# Fitting a helical minibinder to a PemK/MazF family toxin

A phenylalanine on a surface loop was the landmark of this site on the target, a bacterial PemK/MazF family toxin from a type II toxin-antitoxin system. Beside the loop lay hydrophobic strand residues and a positively charged patch of lysine and arginine. The starting design was a helical minibinder of 74 residues.

Target sequence: MWDVVLIGFPITDLQAPKKRPAVILSSETYNENRPDVILMAITSKIRQPLEVGEAAVADWEQAGLIKPSVFKPLIATIEQNQIVRRIGAISPKDCNTLKNILHVVLDT

Starting binder sequence: SEENEPVPELDVELFFDAIEQAFSPEQVREFRRMKREEPRKFRLFMRRAEREISRNGRISRKRVLELFEEVLNQ

In silico complex, binder last:
Amino acid sequence: MWDVVLIGFPITDLQAPKKRPAVILSSETYNENRPDVILMAITSKIRQPLEVGEAAVADWEQAGLIKPSVFKPLIATIEQNQIVRRIGAISPKDCNTLKNILHVVLDT
Amino acid sequence: SEENEPVPELDVELFFDAIEQAFSPEQVREFRRMKREEPRKFRLFMRRAEREISRNGRISRKRVLELFEEVLNQ
């Protein structure tokens, strides 16, 4: 939960598959008992002004990202075998940002 | 059921990232045409491909083309 991962579509013949960063939203209980995870996209393609549901990853370097990045409200259930590797986790500040995004997007 | 749900945009982005590396520009155009013109068939294709990834961990280039043809011809 709150881990930052790289994900891809696993076609067996690729030499250098393109990968996308994302943050895991699903709990450890969910992840340990299912073949999938729920995650939200992260992108370095930043367009101003940010739209509803988008926010900067303030501590992007600490999270394992190589560029300034934003959370993007693209939420998906992805097979765990589509996770290439874990690259880090979001900071406490960014956890609060992400919780606010989920509140706004899901009206919880 | 979940099998009838729209394909999340993120899944679509990951898929096209992969096939642009795996297939010719002509083949990629055929996948994009299906997504644009036959969205229900594209959703079915994606769900079947994802099911095979779930079962096998990966999917081959050949198998992707086979699924595409199967869905196109239903």

All structures were modeled and all binding effects computed, so read each outcome as a prediction rather than a measurement.

The binder's helix 1 ran from the target's strands toward the loop carrying F9, P10 and I11, while helix 3 and the binder loop after it also met that stretch. Each variant was made from the best design so far, called the reference, and compared with it. Every mutation was in the binder.

## Along the face of helix 1

Q21->M replaced a helix 1 glutamine that lay against target L14, P17 and K18 and hydrogen-bonded to the backbone of A16 and K18. Given this mutation, the variant was expected to fall short of the reference in binding, and it was set aside. Methionine retained only the contact with L14. It has a similar length to glutamine but no amide, so the lost backbone hydrogen bonds were a likely cause.

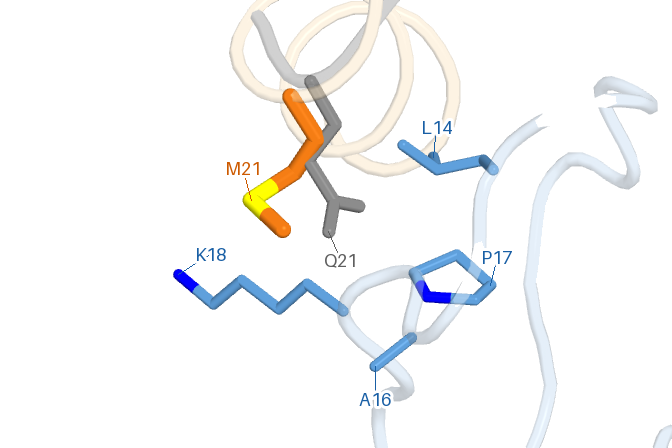
Q21->M is shown with the old side chain in gray, the new one in orange, and target L14, A16, P17 and K18 in blue. Only one of the repeated predictions is pictured each time, with dashes for its possible hydrogen bonds; the text goes by what most predictions agree on, which may be fewer bonds.

L10->V shortened a leucine near the start of helix 1 that nestled against target I7, A41 and A76. In terms of predicted binding, this was a large step backward, and leucine stayed. The variant could not be placed reliably on the target, leaving no new contacts to inspect. Valine probably lacked the reach for this hydrophobic patch, and its branching next to the backbone also suits a helix less well.

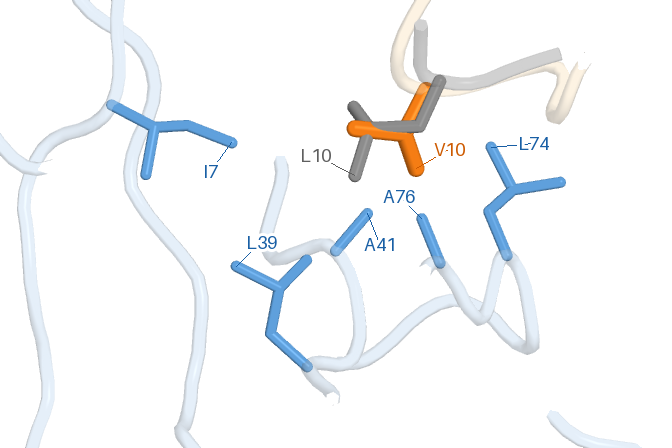
L10->V is shown among target I7, L39, A41, L74 and A76.

A18->M enlarged a helix 1 alanine that sat against target F9 and I11. Between this variant and the reference, the predicted binding advantage went to the reference by a wide margin. No dependable bound arrangement emerged. The helix seemed to pass so close to the target loop that a methyl group fitted where a long side chain, even a hydrophobic one, could not.

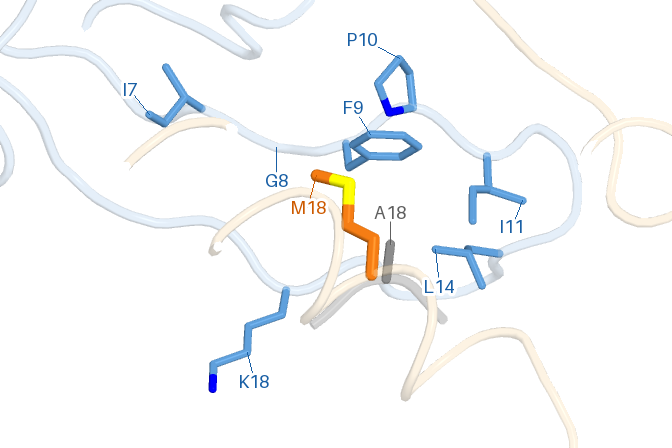
A18->M is shown with the variant laid onto the earlier design's pose, near target residues including F9, I11, L14 and K18.

I19->A trimmed the next residue of the helix, which only grazed target I11. The variant's affinity was estimated to be higher than that of the reference, so it became the new reference. Alanine grazed I11 too, and elsewhere binder R61 lost its salt bridge with target D13. These contacts did not explain the gain; alanine's strong preference for helices was one possible contributor.

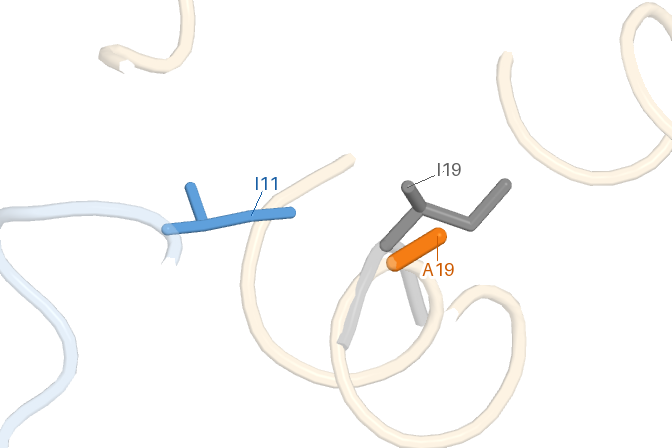
I19->A is shown beside target I11.

## Around the phenylalanine loop and its neighboring strands

E50->L, made with A19 in place, changed a helix 3 glutamate that had no lasting contact with the target. With this mutation, the variant was expected to surpass the reference in binding, and it was carried forward. The leucine settled against target F9, plausibly covering the aromatic ring with a nonpolar surface that a carboxylate could not offer.

Helix 1 adjusted as well. Binder L10 traded target A41 for L74 and I78, and binder D11 gained a hydrogen bond to target Q82, while binder P8 and A18 lost touch with target A76 and F9, respectively. Some of the benefit may have come from this resettling.

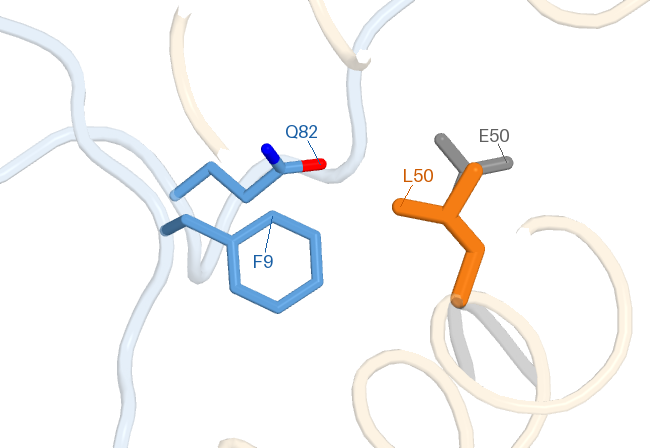
E50->L is shown with target F9 and Q82.

I59->V shortened a residue in the binder loop after helix 3, whose side chain leaned on target I11 and whose backbone hydrogen-bonded to that of P10 and T12. For modeled binding, it was neither a gain nor a loss, so the reference kept isoleucine. Valine preserved all those interactions, although binder E13 lost a salt bridge to target K72. A smaller branched side chain apparently supported the backbone pairing about as well.

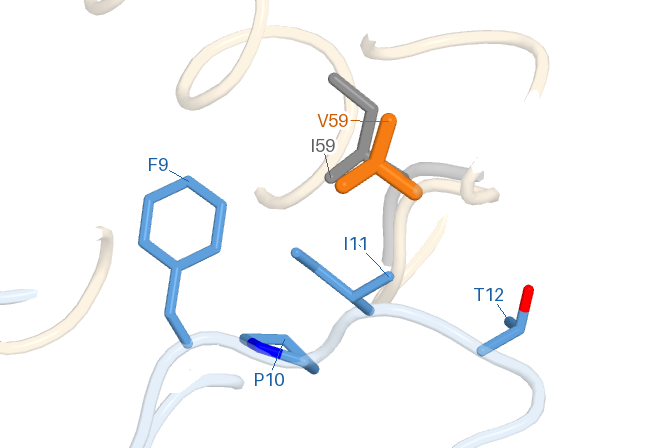
I59->V is shown alongside target F9, P10, I11 and T12.

D11->E lengthened the helix 1 aspartate that hydrogen-bonded to target Q82. Set against the reference, the variant held the advantage in computed binding, and E11 joined A19 and L50 in the new reference. Glutamate kept the bond to Q82 and also rested on target I78. Its extra methylene probably added nonpolar contact while leaving the same charged group available for hydrogen bonding.

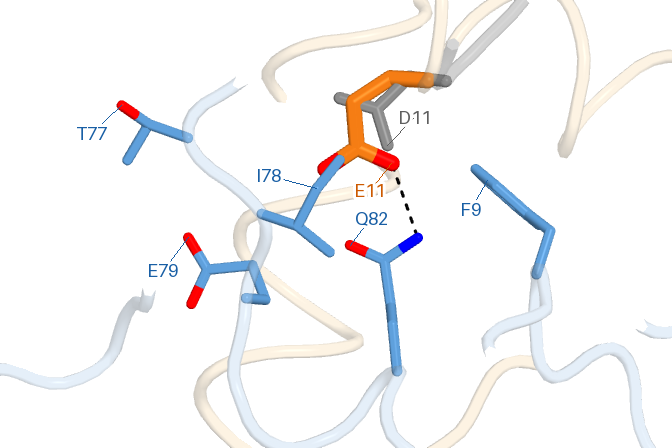
D11->E is shown near target F9, T77, I78, E79 and Q82.

## The basic patch and the loop after helix 1

D17->K reversed the charge of a helix 1 aspartate that lay against target K18 and formed salt bridges with K18 and R20. The variant's estimated affinity was lower than the reference's, and aspartate was retained. The lysine found no stable partner on the target. The likely cost was twofold: the salt bridges were gone, and a positive side chain now faced a positive patch.

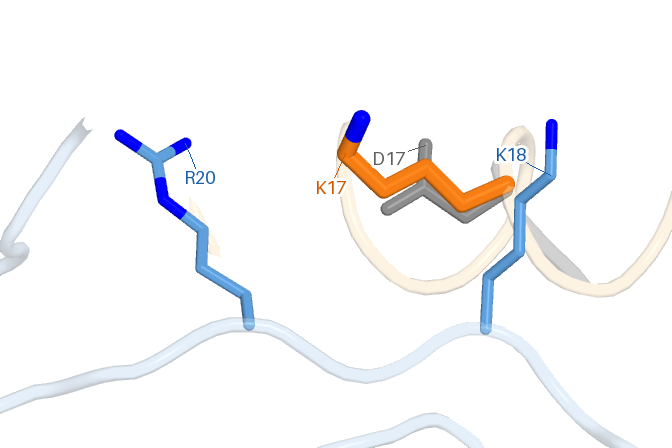
D17->K is shown with target K18 and R20.

F23->K put a charge in the loop after helix 1, where the phenylalanine had only brushed target I11. Given this change, the variant was expected to bind less well than the reference, and it was dropped. Lysine made no persistent target contact, and I11 now met binder V64 instead of binder A22. The ring may have helped organize the binder's own fold, though the interface contacts could not establish that.

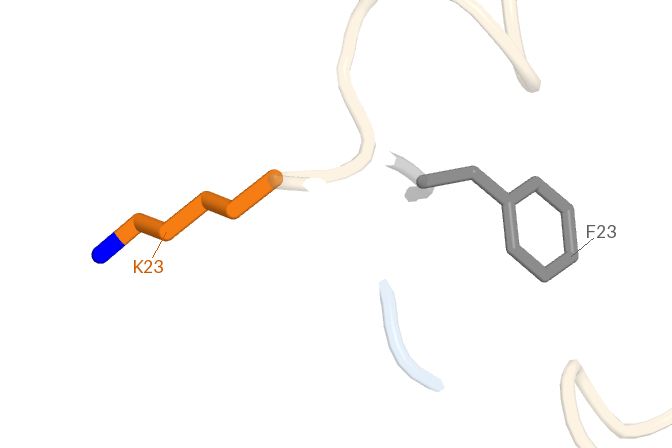
F23->K is shown with the old binder laid onto the new pose and no target residue close enough to be drawn.

## The isoleucines facing the target loop

I53->V trimmed a helix 3 residue that touched target F9 and P10 and hydrogen-bonded through its backbone to target N81. In terms of predicted binding, the mutation left things about level, and the reference stood. Valine maintained the same contacts, suggesting that isoleucine's additional carbon contributed little here.

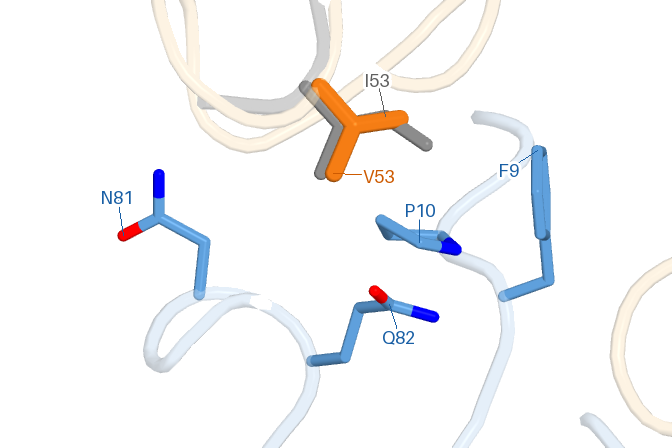
I53->V is shown among target F9, P10, N81 and Q82.

I59->H placed an imidazole ring at the binder loop position that rested on target I11 and paired with the backbone of P10 and T12. In the computed binding comparison, the advantage lay heavily with the reference, which was kept. The modeling yielded no trustworthy complex. Since valine had been tolerated, the position probably needed a compact, branched, nonpolar side chain, and histidine's flat polar ring may have disturbed both the packing and the backbone pairing.

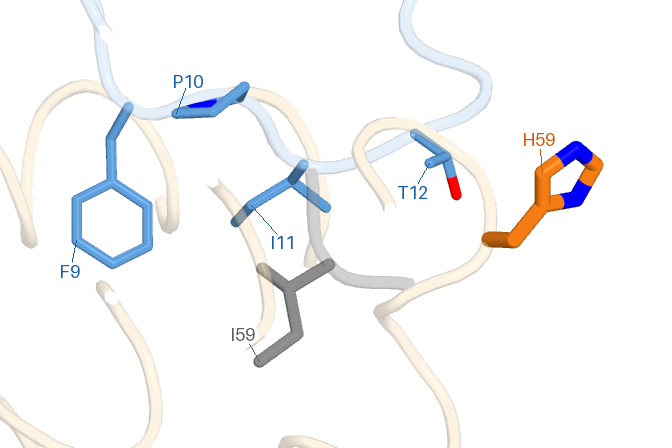
I59->H is shown with the variant laid onto the earlier design's pose, beside target F9, P10, I11 and T12.

## Where helix 1 met target K18 and R20

Q21->I offered a branched hydrophobic residue in place of the glutamine that touched target L14, P17 and K18 and bonded to the backbone of A16 and K18. This variant's affinity was estimated to be below that of the reference, so glutamine remained. Isoleucine reached L14 and P17 but made no hydrogen bonds there, and binder D17 lost its salt bridge with target K18. Together with the methionine result, this suggested that nonpolar contact could not stand in for the amide.

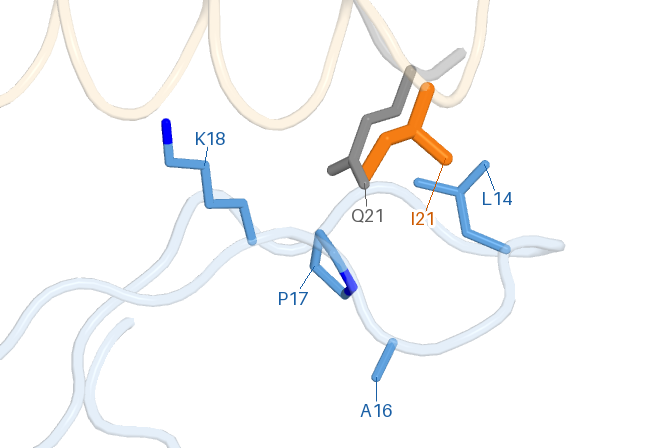
Q21->I is shown next to target L14, A16, P17 and K18.

D17->Y exchanged the aspartate that salt-bridged target K18 and R20 for a neutral aromatic residue. With tyrosine there, the variant was expected to trail the reference in binding, and it was not adopted. The new side chain lay against K18 and R20 and hydrogen-bonded to R20, but the salt bridges disappeared. As with lysine, the missing negative charge was the simplest explanation: touching the same neighbors did not mean complementing them equally well.

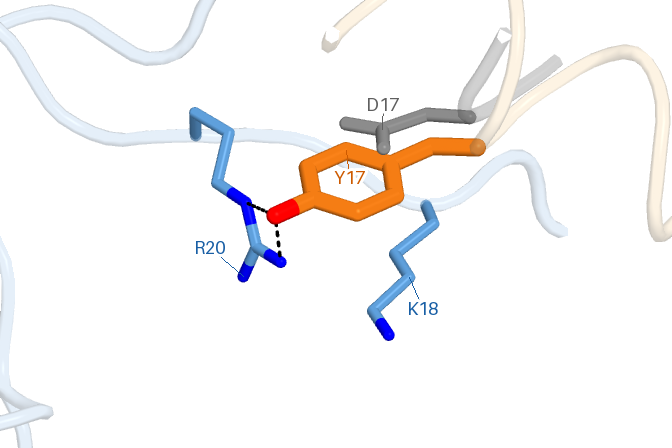
D17->Y is shown beside target K18 and R20.

L14->F enlarged a helix 1 leucine seated against target I7, G8 and R20. For predicted binding, this was a step backward, and the reference was unchanged. The ring kept I7 and R20, left G8, and reached target F9 and I78. Meanwhile, binder L10 lost target I7 and I78 and regained A41. The phenylalanine seemed to have won its new contacts by crowding its neighbor one helical turn away.

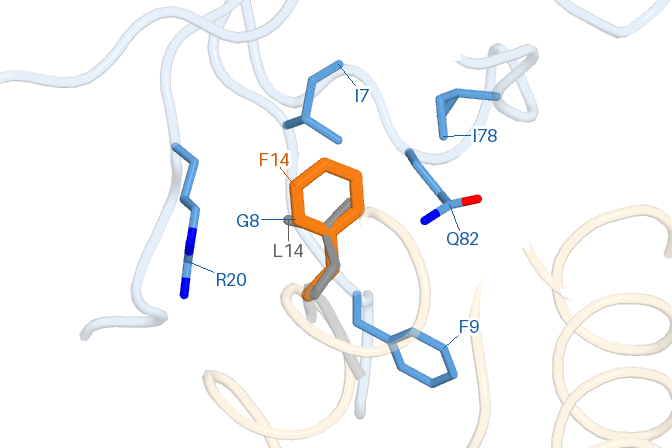
L14->F is shown among target I7, G8, F9, R20, I78 and Q82.

## The rim beside target F9 and T12

S60->K lengthened a serine in the binder loop that made only glancing contact with target I11 and T12. Variant against reference, predicted binding came out about even, and serine was kept. Lysine skimmed the same residues, while binder V64 gained contact with I11. The position probably left enough open space for a long, charged side chain.

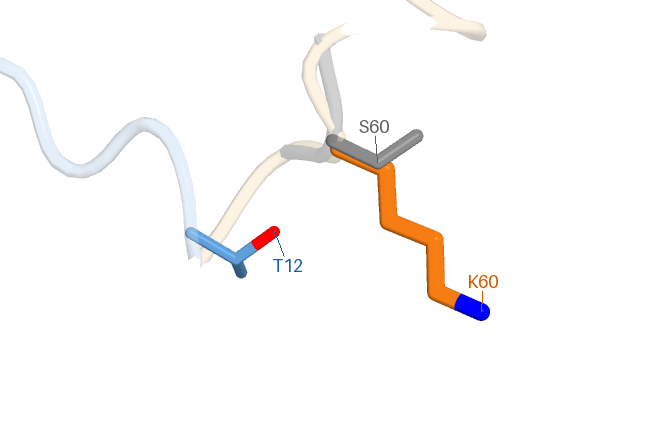
S60->K is shown near target T12.

A49->K introduced lysine at a helix 3 alanine that lay just within reach of target F9. The variant's affinity was estimated to be far lower than the reference's, and it was discarded. Lysine pressed against F9, and the binder shifted on the target. Binder L10 lost target I78, binder L14 lost target G8, and binder Q21 lost its hydrogen bond to the backbone of target A16. Making room for a long, charged residue beside the ring likely pulled helix 1 out of position.

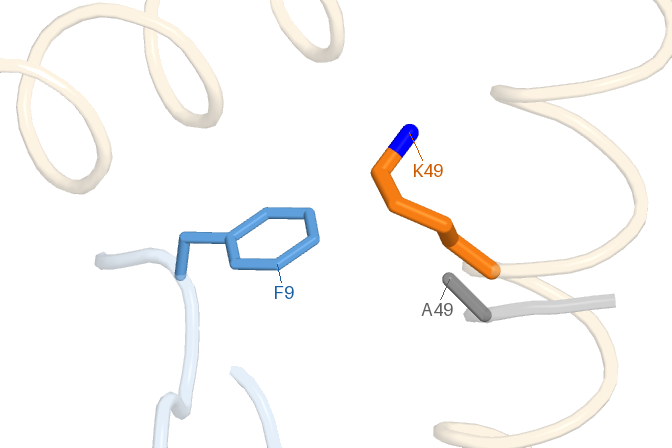
A49->K is shown with target F9.

## What the target wanted from a binder

The best design overall carried I19->A, E50->L and D11->E, and it was predicted to bind far better than the starting design, with a confidently modeled interface.

Final binder sequence: SEENEPVPELEVELFFDAAEQAFSPEQVREFRRMKREEPRKFRLFMRRALREISRNGRISRKRVLELFEEVLNQ

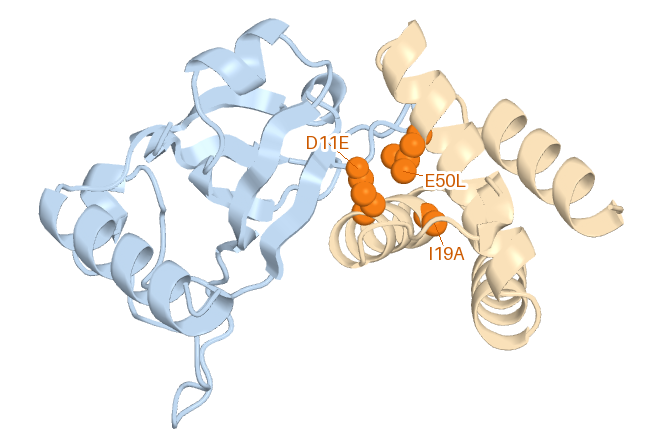
The whole final complex is shown with the target in pale blue, the binder in pale orange, and the side chains that differ from the start as orange spheres.

The predictions favored a close-fitting nonpolar surround for target F9, supplied by binder F15, A18, L50 and I53, with small alanines retained at positions 18 and 49. Over the target's strands, they favored leucine at binder positions 10 and 14, and a glutamate at 11 that could both touch target I78 and hydrogen-bond to Q82. Isoleucine and valine served about equally at binder 53 and at 59, where the backbone paired with the target loop. At the margin, alanine was preferred to isoleucine at 19, and position 60 accepted serine or lysine.

On the polar side, the predictions favored the negative charge of binder D17 opposite target K18 and R20, and the amide of binder Q21 against the target backbone. They argued against neutralizing or reversing that charge, making position 21 hydrophobic, shortening 10, adding bulk at 14, 18 or 49, and placing histidine at 59 or lysine at 23. Added nonpolar contact appeared to help predicted binding where there was room for it and no well-matched polar interaction had to be given up.